# Editing an antibody Fv against a Ruminococcus abasic site processing protein

A loop tryptophan is the landmark of this site on the abasic site processing protein from Ruminococcus. Short strands run beside it, and the neighbouring surface mixes aromatic, acidic and basic side chains.

Target sequence: MTDSWYRRRCVIPASWYYEWGYPVYDDDSRSITEHRNTKKVKFAIQTEGSDITYIAGLYRYEEHDGMQVPMFSVLTREAAGTVKDIHDRMPVILDKDNILEWIRPNGDPSAIVEKALSNMVFERAVDYPRFPPETITA

Starting Fv: VH: QVQLVQSGAEVKKPGSSVKVSCKASGYTFTSYSIHWVRQAPGQGLEWIGYIDPGDGYIEYNQNFKDKATITADESTNTAYMELSSLRSEDTAFYFCARNDDDSSYWGQGTTVTVSS VL: DIQLTQSPSSLSASVGDRVTMSCKSSQSIIFIFDKKIYLAWYQQKPGKAPKLLIYWVSKLASGVPSRFSGSGSGTDFTLTISSLQPEDIATYYCHQSKILSTFGGGTKLEIK

Predicted complex (target, then binder):
């Protein structure tokens, strides 16, 4: 996606996103058997201090049935900060102040990605009905 | 309009199994989870577990993990709960319910009676 | 693992009385991302499915009479009926849905 990296960057705003991970144990009363026998659970993850999480993406057009359809991909990175506790990958999360430079056609995407946020808060997800686009599963 | 219709009453012997169905209509089945709740005679409500038919995610009350098996069939908009190794203590009224924050949609309930 | 403790277990009152009942959670049930407390109240009459009265502590469900109200903060919650009616004979359950699902033990309300 070299051309999309330079020319077709996008931002996906979300209230939070979801990731699957093992429950985090914070005391020594839990056995290794309990951890190994638990299934992954769904976590909600959000930018610390923000009601909106801005996820970096790339898009391209693909032809389907003779029409050009925009398709996007979420940029991912090695998990950093607090997300490392639950999963090994995370989306590239943008500071609100970097969005315009990120989407600008002649911007510097590498400089913006280097400023990606890594301080996230997470909590076990509440079971929500499936509908709004502001909620993204990574 | 949202409707959950459960299968009829069951009388079973100890050691057998039973499968209760919950057919959903009036909404997009994969958009909401289906919960199962039991109520033994004269007792309170006890949550059993839920299934999210959208991604197949299932959670159980720890007390029911070895007793209940919850499934869903998208092609028929039906959730199922199977109880295994039935004992007299499993005699109860069993409800399915749609997971909603601001509204309440419950099945009519299914009596399961376990007796010799 | 969240426990909900309701009190009293049974309650007797006269028509027109103000009725209160309580529910205590063993831990916080706020979802920090939407800032909602996932505490609901259900009414159940004999032989019927439970009916939602209150969600998110204090929001009245559609079609529920305004004499019902909910309040509380932290881990302590209250259901109030401002003027008890004969049709309010039921068992009342608090319910949490923050971490899985838990019902309280119930408060059985009778009319004198």
């Amino acid at each position: 996606m070299t051309d999309s990296w330079y020319r077709r960057r996008c931002v996906i705003p979300a209230s939070w996103y979801y990731e699957w991970g093992y429950p985090v144990y914070d005391d020594d009363s839990r056995s290794i058997t309990e951890h190994r026998n638990t299934k992954k659970v769904k976590f909600a993850i959000q930018t610390e201090g923000s009601d909106i999480t801005y996820i970096a993406g790339l898009y391209r057009y693909e032809e389907h049935d003779g029409m050009q359809v925009p398709m996007f991909s979420v940029l991912t990175r090695e998990a950093a900060g607090t997300v490392k506790d639950i999963h090994d990958r995370m989306p590239v999360i943008l500071d609100k102040d970097n969005i315009l430079e990120w989407i600008r056609p002649n911007g510097d995407p590498s400089a913006i990605v280097e400023k990606a946020l890594s301080n996230m808060v997470f909590e076990r997800a509440v079971d929500y009905p499936r509908f709004p686009p502001e909620t993204i599963t990574a | 309009q949202v409707q959950l219709v459960q299968s009829g009453a069951e009388v079973k012997k100890p050691g057998s199994s039973v499968k209760v169905s919950c057919k959903a209509s009036g909404y997009t089945f994969t958009s909401y989870s289906i919960h199962w709740v039991r109520q033994a005679p004269g007792q309170g409500l006890e949550w059993i577990g839920y299934i999210d038919p959208g991604d197949g995610y299932i959670e159980y009350n720890q007390n029911f993990k070895d007793k209940a098996t919850i499934t869903a069939d998208e092609s028929t908009n039906t959730a199922y709960m199977e109880l295994s190794s039935l004992r007299s203590e499993d005699t109860a009224f069993y409800f399915c319910a749609r997971n909603d924050d601001d509204s309440s949609y419950w099945g009519q309930g299914t009596t399961v009676t376990v007796s010799s | 693992d969240i426990q909900l403790t309701q009190s009293p277990s049974s309650l007797s009152a006269s028509v027109g009385d103000r009725v209160t009942m309580s529910c205590k959670s063993s831990q916080s049930i706020i979802f920090i991302f939407d800032k909602k407390i996932y505490l609901a109240w259900y009414q159940q009459k004999p032989g019927k499915a439970p009916k939602l009265l209150i969600y998110w502590v204090s929001k009245l469900a559609s079609g529920v009479p305004s004499r019902f109200s909910g309040s509380g903060s932290g881990t302590d919650f209250t259901l109030t009926i401002s003027s008890l009616q004969p049709e309010d004979i039921a068992t009342y359950y608090c319910h949490q849905s923050k971490i899985l699902s838990t019902f309280g033990g119930g408060t059985k309300l009778e009319i004198k």

Every structure and binding outcome here is a computed prediction, and none comes from an assay. Binder residues carry H: (heavy chain) or L: (light chain), while target residues have no prefix. Numbering is sequential along each chain. Each candidate is built on, and compared with, the best design so far, called the reference.

## Candidate 1: H:p.Ser33Tyr

Tyrosine at H:33 is disfavored by the calculation. This CDR-H1 serine hydrogen-bonds to Asp127, whereas the variant cannot be placed reliably. Tyrosine keeps a hydroxyl, but holds it much farther out, on a ring that may not fit.

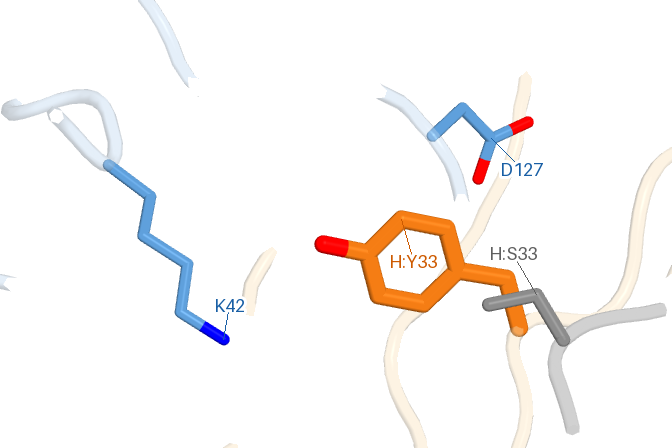
H:p.Ser33Tyr near Lys42 and Asp127, with the old side chain gray, the new one orange and target residues blue. Only one of the repeated predictions is pictured each time, with dashes for its possible hydrogen bonds; the text goes by what most predictions agree on, which may be fewer bonds.

## Candidate 2: H:p.Tyr50Phe, H:p.Ile58Asn, L:p.Ile32Pro

Predicted binding is far weaker with these edits. In the reference, H:Tyr50 rests against Asp127, and the backbones of H:Ile58 and L:Ile32 hydrogen-bond to Lys39 and Glu123, respectively. The variant has no dependable pose. Proline, lacking a backbone NH, could disrupt the Glu123 bond, but no edit is isolated.

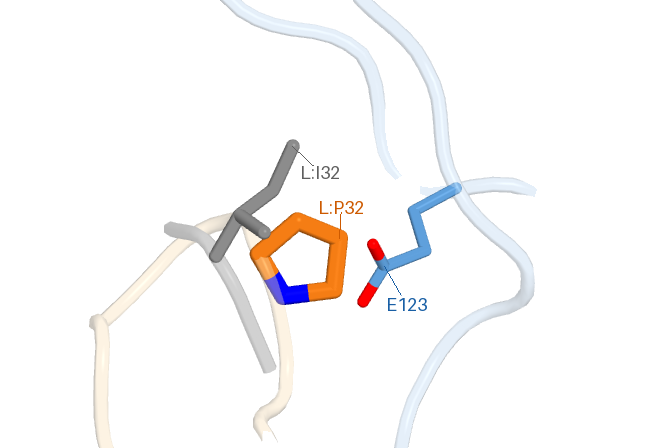
L:p.Ile32Pro beside Glu123, overlaid on the reference pose.

## Candidate 3: H:p.Ser31Gln

Glutamine at H:31 leaves the prediction about level and is not kept. It adds packing against Arg130 and retains the backbone-to-backbone hydrogen bond to that residue, which needs no particular side chain.

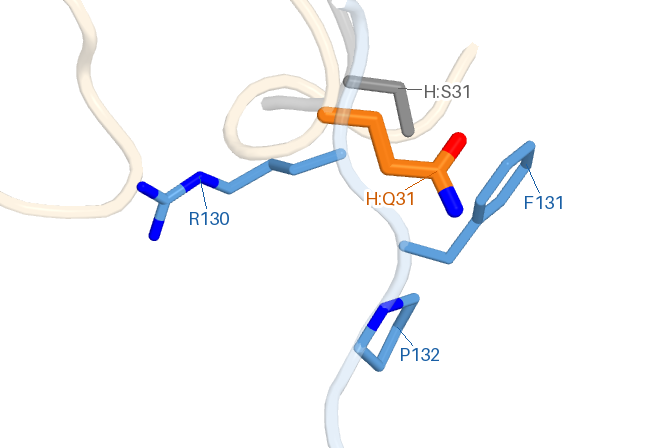
H:p.Ser31Gln with Arg130, Phe131 and Pro132.

## Candidate 4: L:p.Ile32Arg, L:p.Phe33Leu

This CDR-L1 pair comes out ahead in the prediction and becomes the reference. L:Arg32 preserves isoleucine's contacts with Glu123 and adds a hydrogen bond to the Phe122 backbone. L:Leu33 gives up phenylalanine's contact with Val121 and Phe122, stays against Trp16, Ala44, Ile45 and Gln46, and gains a backbone hydrogen bond to Gln46.

Elsewhere, H:Asp52 gains a salt bridge to Lys42, and L:Lys98 loses its packing against Glu123. The new polar bonds may explain the gain, though neither edit can claim it alone.

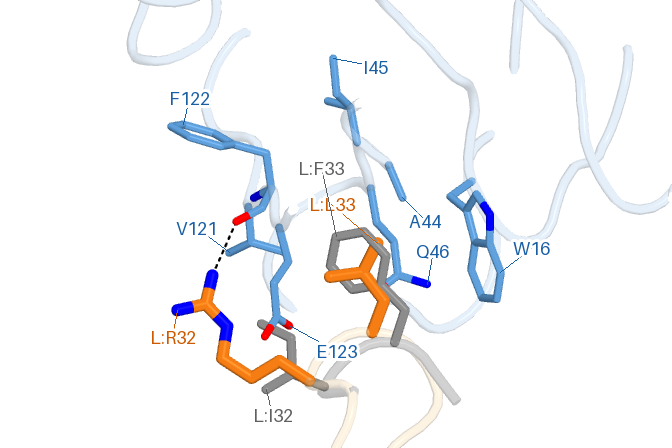
L:p.Ile32Arg and L:p.Phe33Leu among Trp16, Gln46, Phe122 and Glu123.

## Candidate 5: H:p.Asp101Pro

The calculation favors proline at H:101, and the edit carries forward. The CDR-H3 aspartate lies against Tyr128, while proline reaches Pro129 too. Its nonpolar ring plausibly suits these rings better than a carboxylate does, and may stiffen the loop.

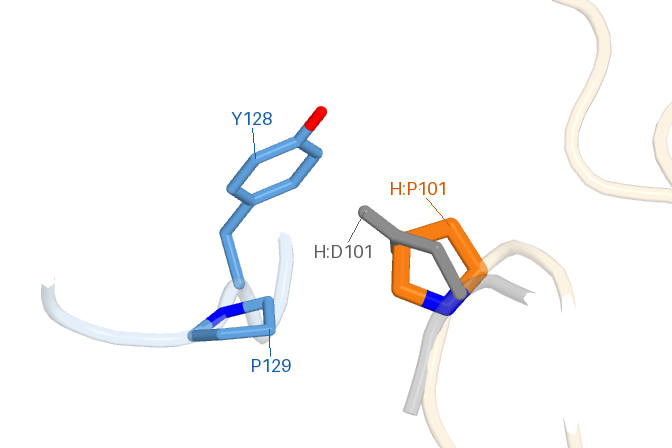
H:p.Asp101Pro beside Tyr128 and Pro129.

## Candidate 6: H:p.Asp52Asn, H:p.Glu59Arg

These CDR-H2 edits fall far behind in the prediction. H:Asp52, though close to acidic Asp127, forms salt bridges with Lys42 and Arg130; asparagine holds no lasting contact. H:Glu59 pairs with Lys39 and Arg124; arginine bonds to the Lys40 backbone but puts positive charge beside both former partners. The H:Asp55 bridge to Arg130 and the H:Ile58 bond to Lys39 also disappear. Lost charge complementarity is the likely cause.

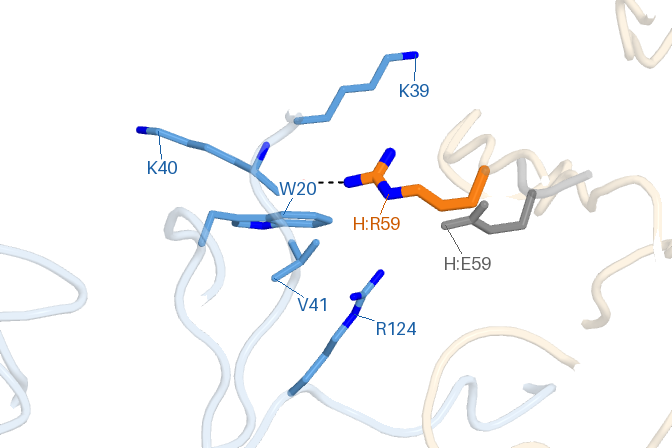
H:p.Glu59Arg near Lys39, Lys40 and Arg124.

## Candidate 7: H:p.Ser31Asp, L:p.Tyr38Trp, L:p.Leu100Gln

Together these edits leave predicted binding about unchanged, so the reference stands. H:Asp31 keeps the backbone bond to Arg130 and meets Phe131. L:Trp38 extends tyrosine's Val126 packing to Tyr128, and L:100 only grazes Arg124 with either side chain. H:Glu59 loses its Lys39 bridge, perhaps offsetting the added packing.

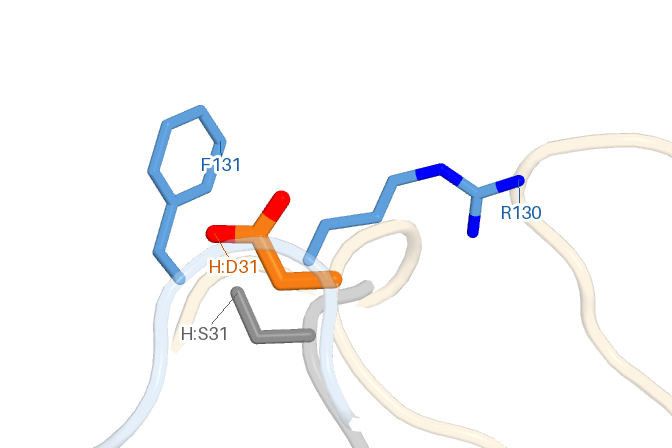
H:p.Ser31Asp with Arg130 and Phe131.

## Candidate 8: L:p.Phe31Trp

Tryptophan at L:31 roughly ties with the reference and is not adopted. Like phenylalanine, it lies against Trp16, Ala44, Glu123 and Val126, and it adds a hydrogen bond to the Arg124 backbone. L:Arg32 and L:Leu33 pack more widely, while the H:Glu59 bridge to Lys39 is lost. Extra contacts need not mean stronger predicted binding.

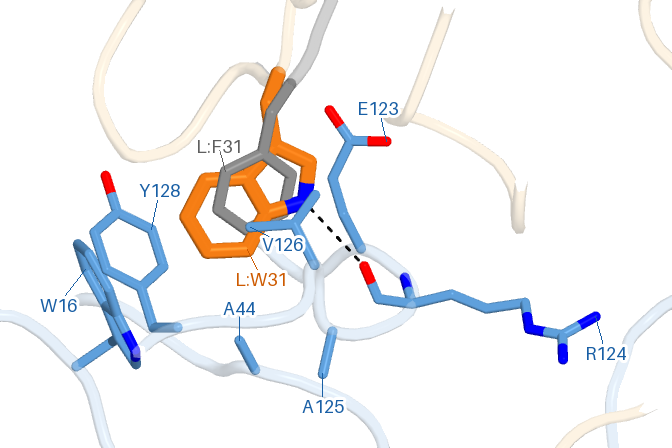
L:p.Phe31Trp among Trp16, Ala44, Glu123, Arg124 and Val126.

## Candidate 9: H:p.Ile58Asp, H:p.Pro101His, L:p.Asp34Met

This combination gives weaker predicted binding. H:Asp58 adds a salt bridge to Lys39, and L:Met34 keeps Trp16 while reaching Pro129, but H:His101 loses proline's contact with Tyr128. Although H:Tyr57 and L:Leu33 gain hydrogen bonds, Arg130 loses its bond to H:Ser31 and its bridge to H:Asp55, and H:Glu59 releases Lys39. The losses may outweigh the gains, with no single edit identifiable as the cause.

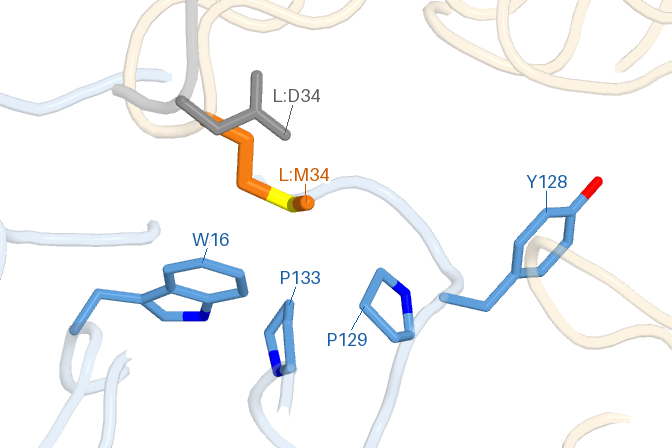
L:p.Asp34Met near Trp16, Tyr128 and Pro129.

## Candidate 10: H:p.Asp55Gln, L:p.Arg32Trp

The calculation strongly disfavors this pair. H:Gln55 stays against Trp20 but trades salt bridges with Lys42 and Arg130 for a hydrogen bond to Lys42, and H:Asp52 loses its Lys42 bridge as well. L:Trp32 keeps the Glu123 contacts but lacks arginine's bond to Phe122. As in candidate 6, removing acid from CDR-H2 looks costly, though the light-chain edit may contribute.

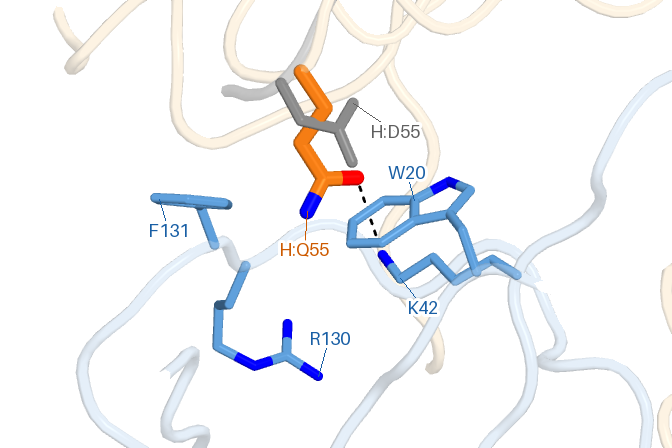
H:p.Asp55Gln with Trp20, Lys42 and Arg130.

## Candidate 11: H:p.Asp100Ser, L:p.Phe31Trp, L:p.Tyr38Trp

Predicted binding is stronger, and all three edits enter the reference. H:Asp100 has no stable contact, while serine brushes Asp127 and Pro129. L:Trp31 again bonds to the Arg124 backbone, L:Trp38 adds Tyr128, and L:Arg32 and L:Leu33 pack more broadly. H:Tyr50 loses Asp127, and H:Pro101 loses Pro129.

Each tryptophan appears earlier in a candidate that only ties. The gain may come from pairing them, from removing negative charge near Asp127, or from both.

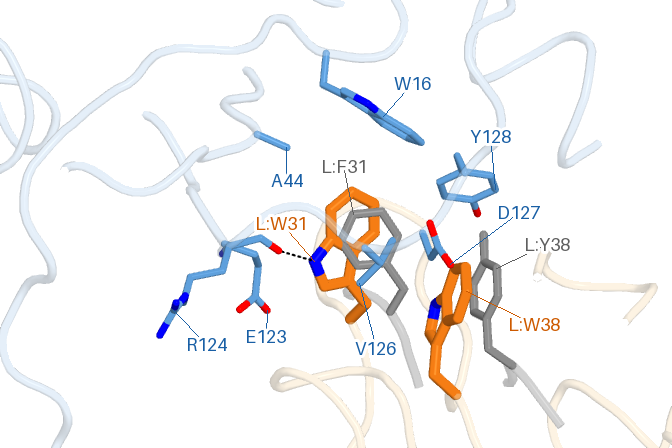
L:p.Phe31Trp and L:p.Tyr38Trp with Trp16, Arg124, Val126 and Tyr128.

## Candidate 12: L:p.Lys98Met

Methionine at L:98 makes little difference to the prediction, so lysine stays. The CDR-L3 salt bridge to Glu123 gives way to glancing contact with Glu123, Arg124 and Val126. H:Ser33 loses its Asp127 bond, while L:Asp34 and L:Trp38 gain packing. This bridge appears dispensable.

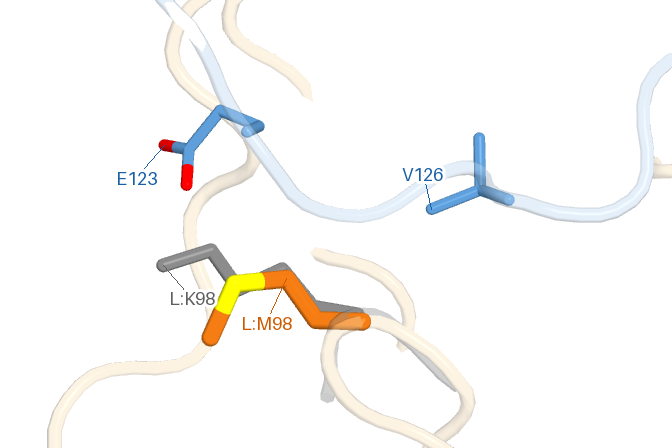
L:p.Lys98Met beside Glu123 and Val126.

## Candidate 13: H:p.Ser33Val

Valine at H:33 comes out about even and is not retained. It only skims Asp127, losing serine's hydrogen bond, while H:Asn99 gains contact there. Read alongside candidate 1, this suggests that size matters more here than the hydroxyl.

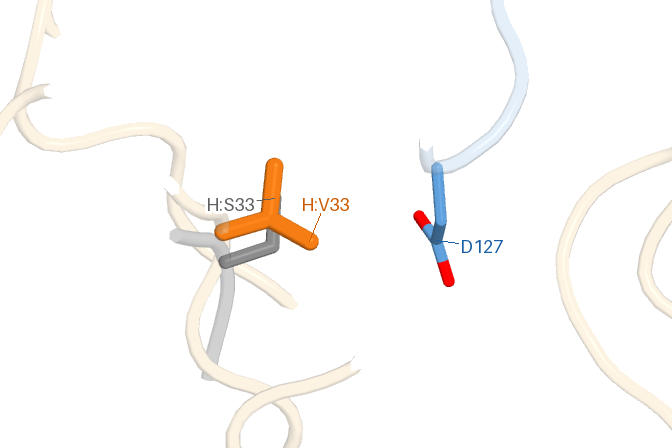
H:p.Ser33Val next to Asp127.

## Candidate 14: H:p.Gly54Leu, L:p.Ile30Val, L:p.Leu33Arg

These edits come out far behind, with no trustworthy predicted pose. In the reference, H:Gly54 and L:Ile30 merely graze Arg130 and Glu123, respectively, whereas L:Leu33 nestles between Trp16 and the strands. Burying arginine's charge there is a plausible problem, although replacing glycine could also distort CDR-H2.

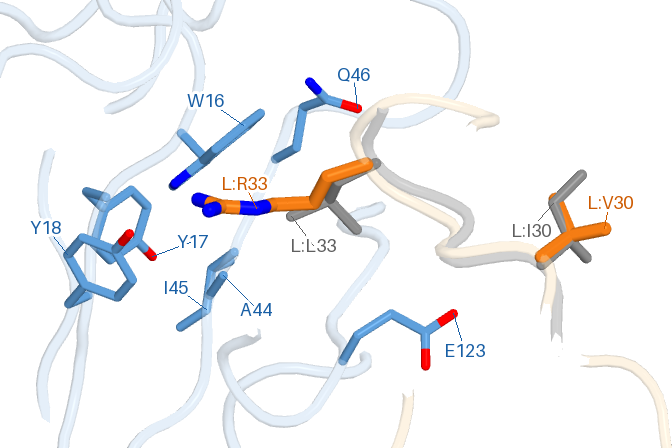
L:p.Leu33Arg and L:p.Ile30Val near Trp16, Gln46 and Glu123, overlaid on the reference pose.

## Candidate 15: H:p.Asp52Gln, L:p.Leu33Thr

Much weaker predicted binding follows from this pair, and the binder's placement is uncertain. Glutamine lacks the charge that pairs H:Asp52 with Lys42 and Arg130, and threonine is shorter and more polar than the leucine beside Trp16. Either change, or both, could be responsible.

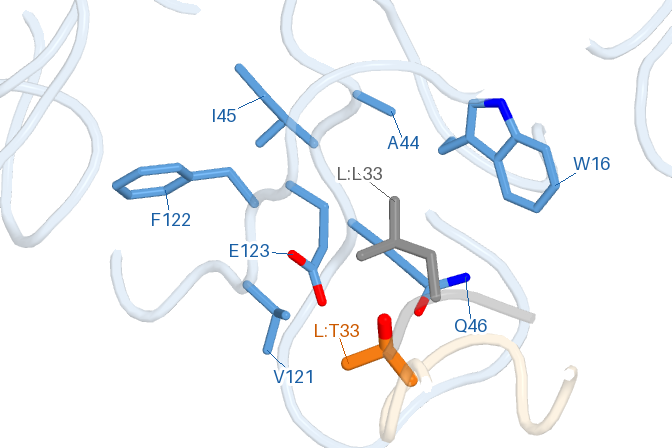
L:p.Leu33Thr among Trp16, Ala44, Ile45 and Phe122, overlaid on the reference pose.

## The resulting design

Candidate 11 is the overall best, with far stronger predicted binding than the start and a confidently modelled interface. It carries H:p.Asp100Ser, H:p.Asp101Pro, L:p.Phe31Trp, L:p.Ile32Arg, L:p.Phe33Leu and L:p.Tyr38Trp.

Final Fv: VH: QVQLVQSGAEVKKPGSSVKVSCKASGYTFTSYSIHWVRQAPGQGLEWIGYIDPGDGYIEYNQNFKDKATITADESTNTAYMELSSLRSEDTAFYFCARNSPDSSYWGQGTTVTVSS VL: DIQLTQSPSSLSASVGDRVTMSCKSSQSIIWRLDKKIWLAWYQQKPGKAPKLLIYWVSKLASGVPSRFSGSGSGTDFTLTISSLQPEDIATYYCHQSKILSTFGGGTKLEIK

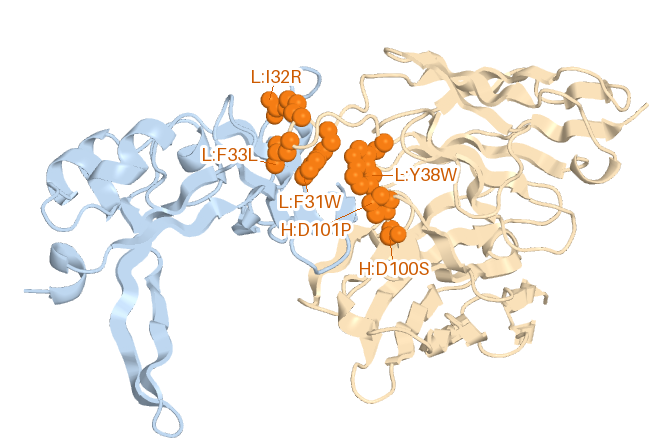
The final complex, with the target pale blue, the binder pale orange and side chains that differ from the start as orange spheres.

## What this target wants from a binder

Around Trp16, the predictions favor a CDR-L1 that combines nonpolar packing with backbone hydrogen bonding: an aromatic at L:31, arginine at L:32 and leucine at L:33. Near Tyr128, they favor proline at H:101, along with tryptophan at L:38 when L:Trp31 and H:Ser100 accompany it. Opposite Lys42, Arg124 and Arg130, they favor acids at H:52, H:55 and H:59. H:31 and L:98 are more tolerant.

The predictions argue against a bulky ring at H:33. On the evidence of combined edits only, they also discourage proline at L:32, charged or polar residues at L:33, and neutralizing or reversing the CDR-H2 acids.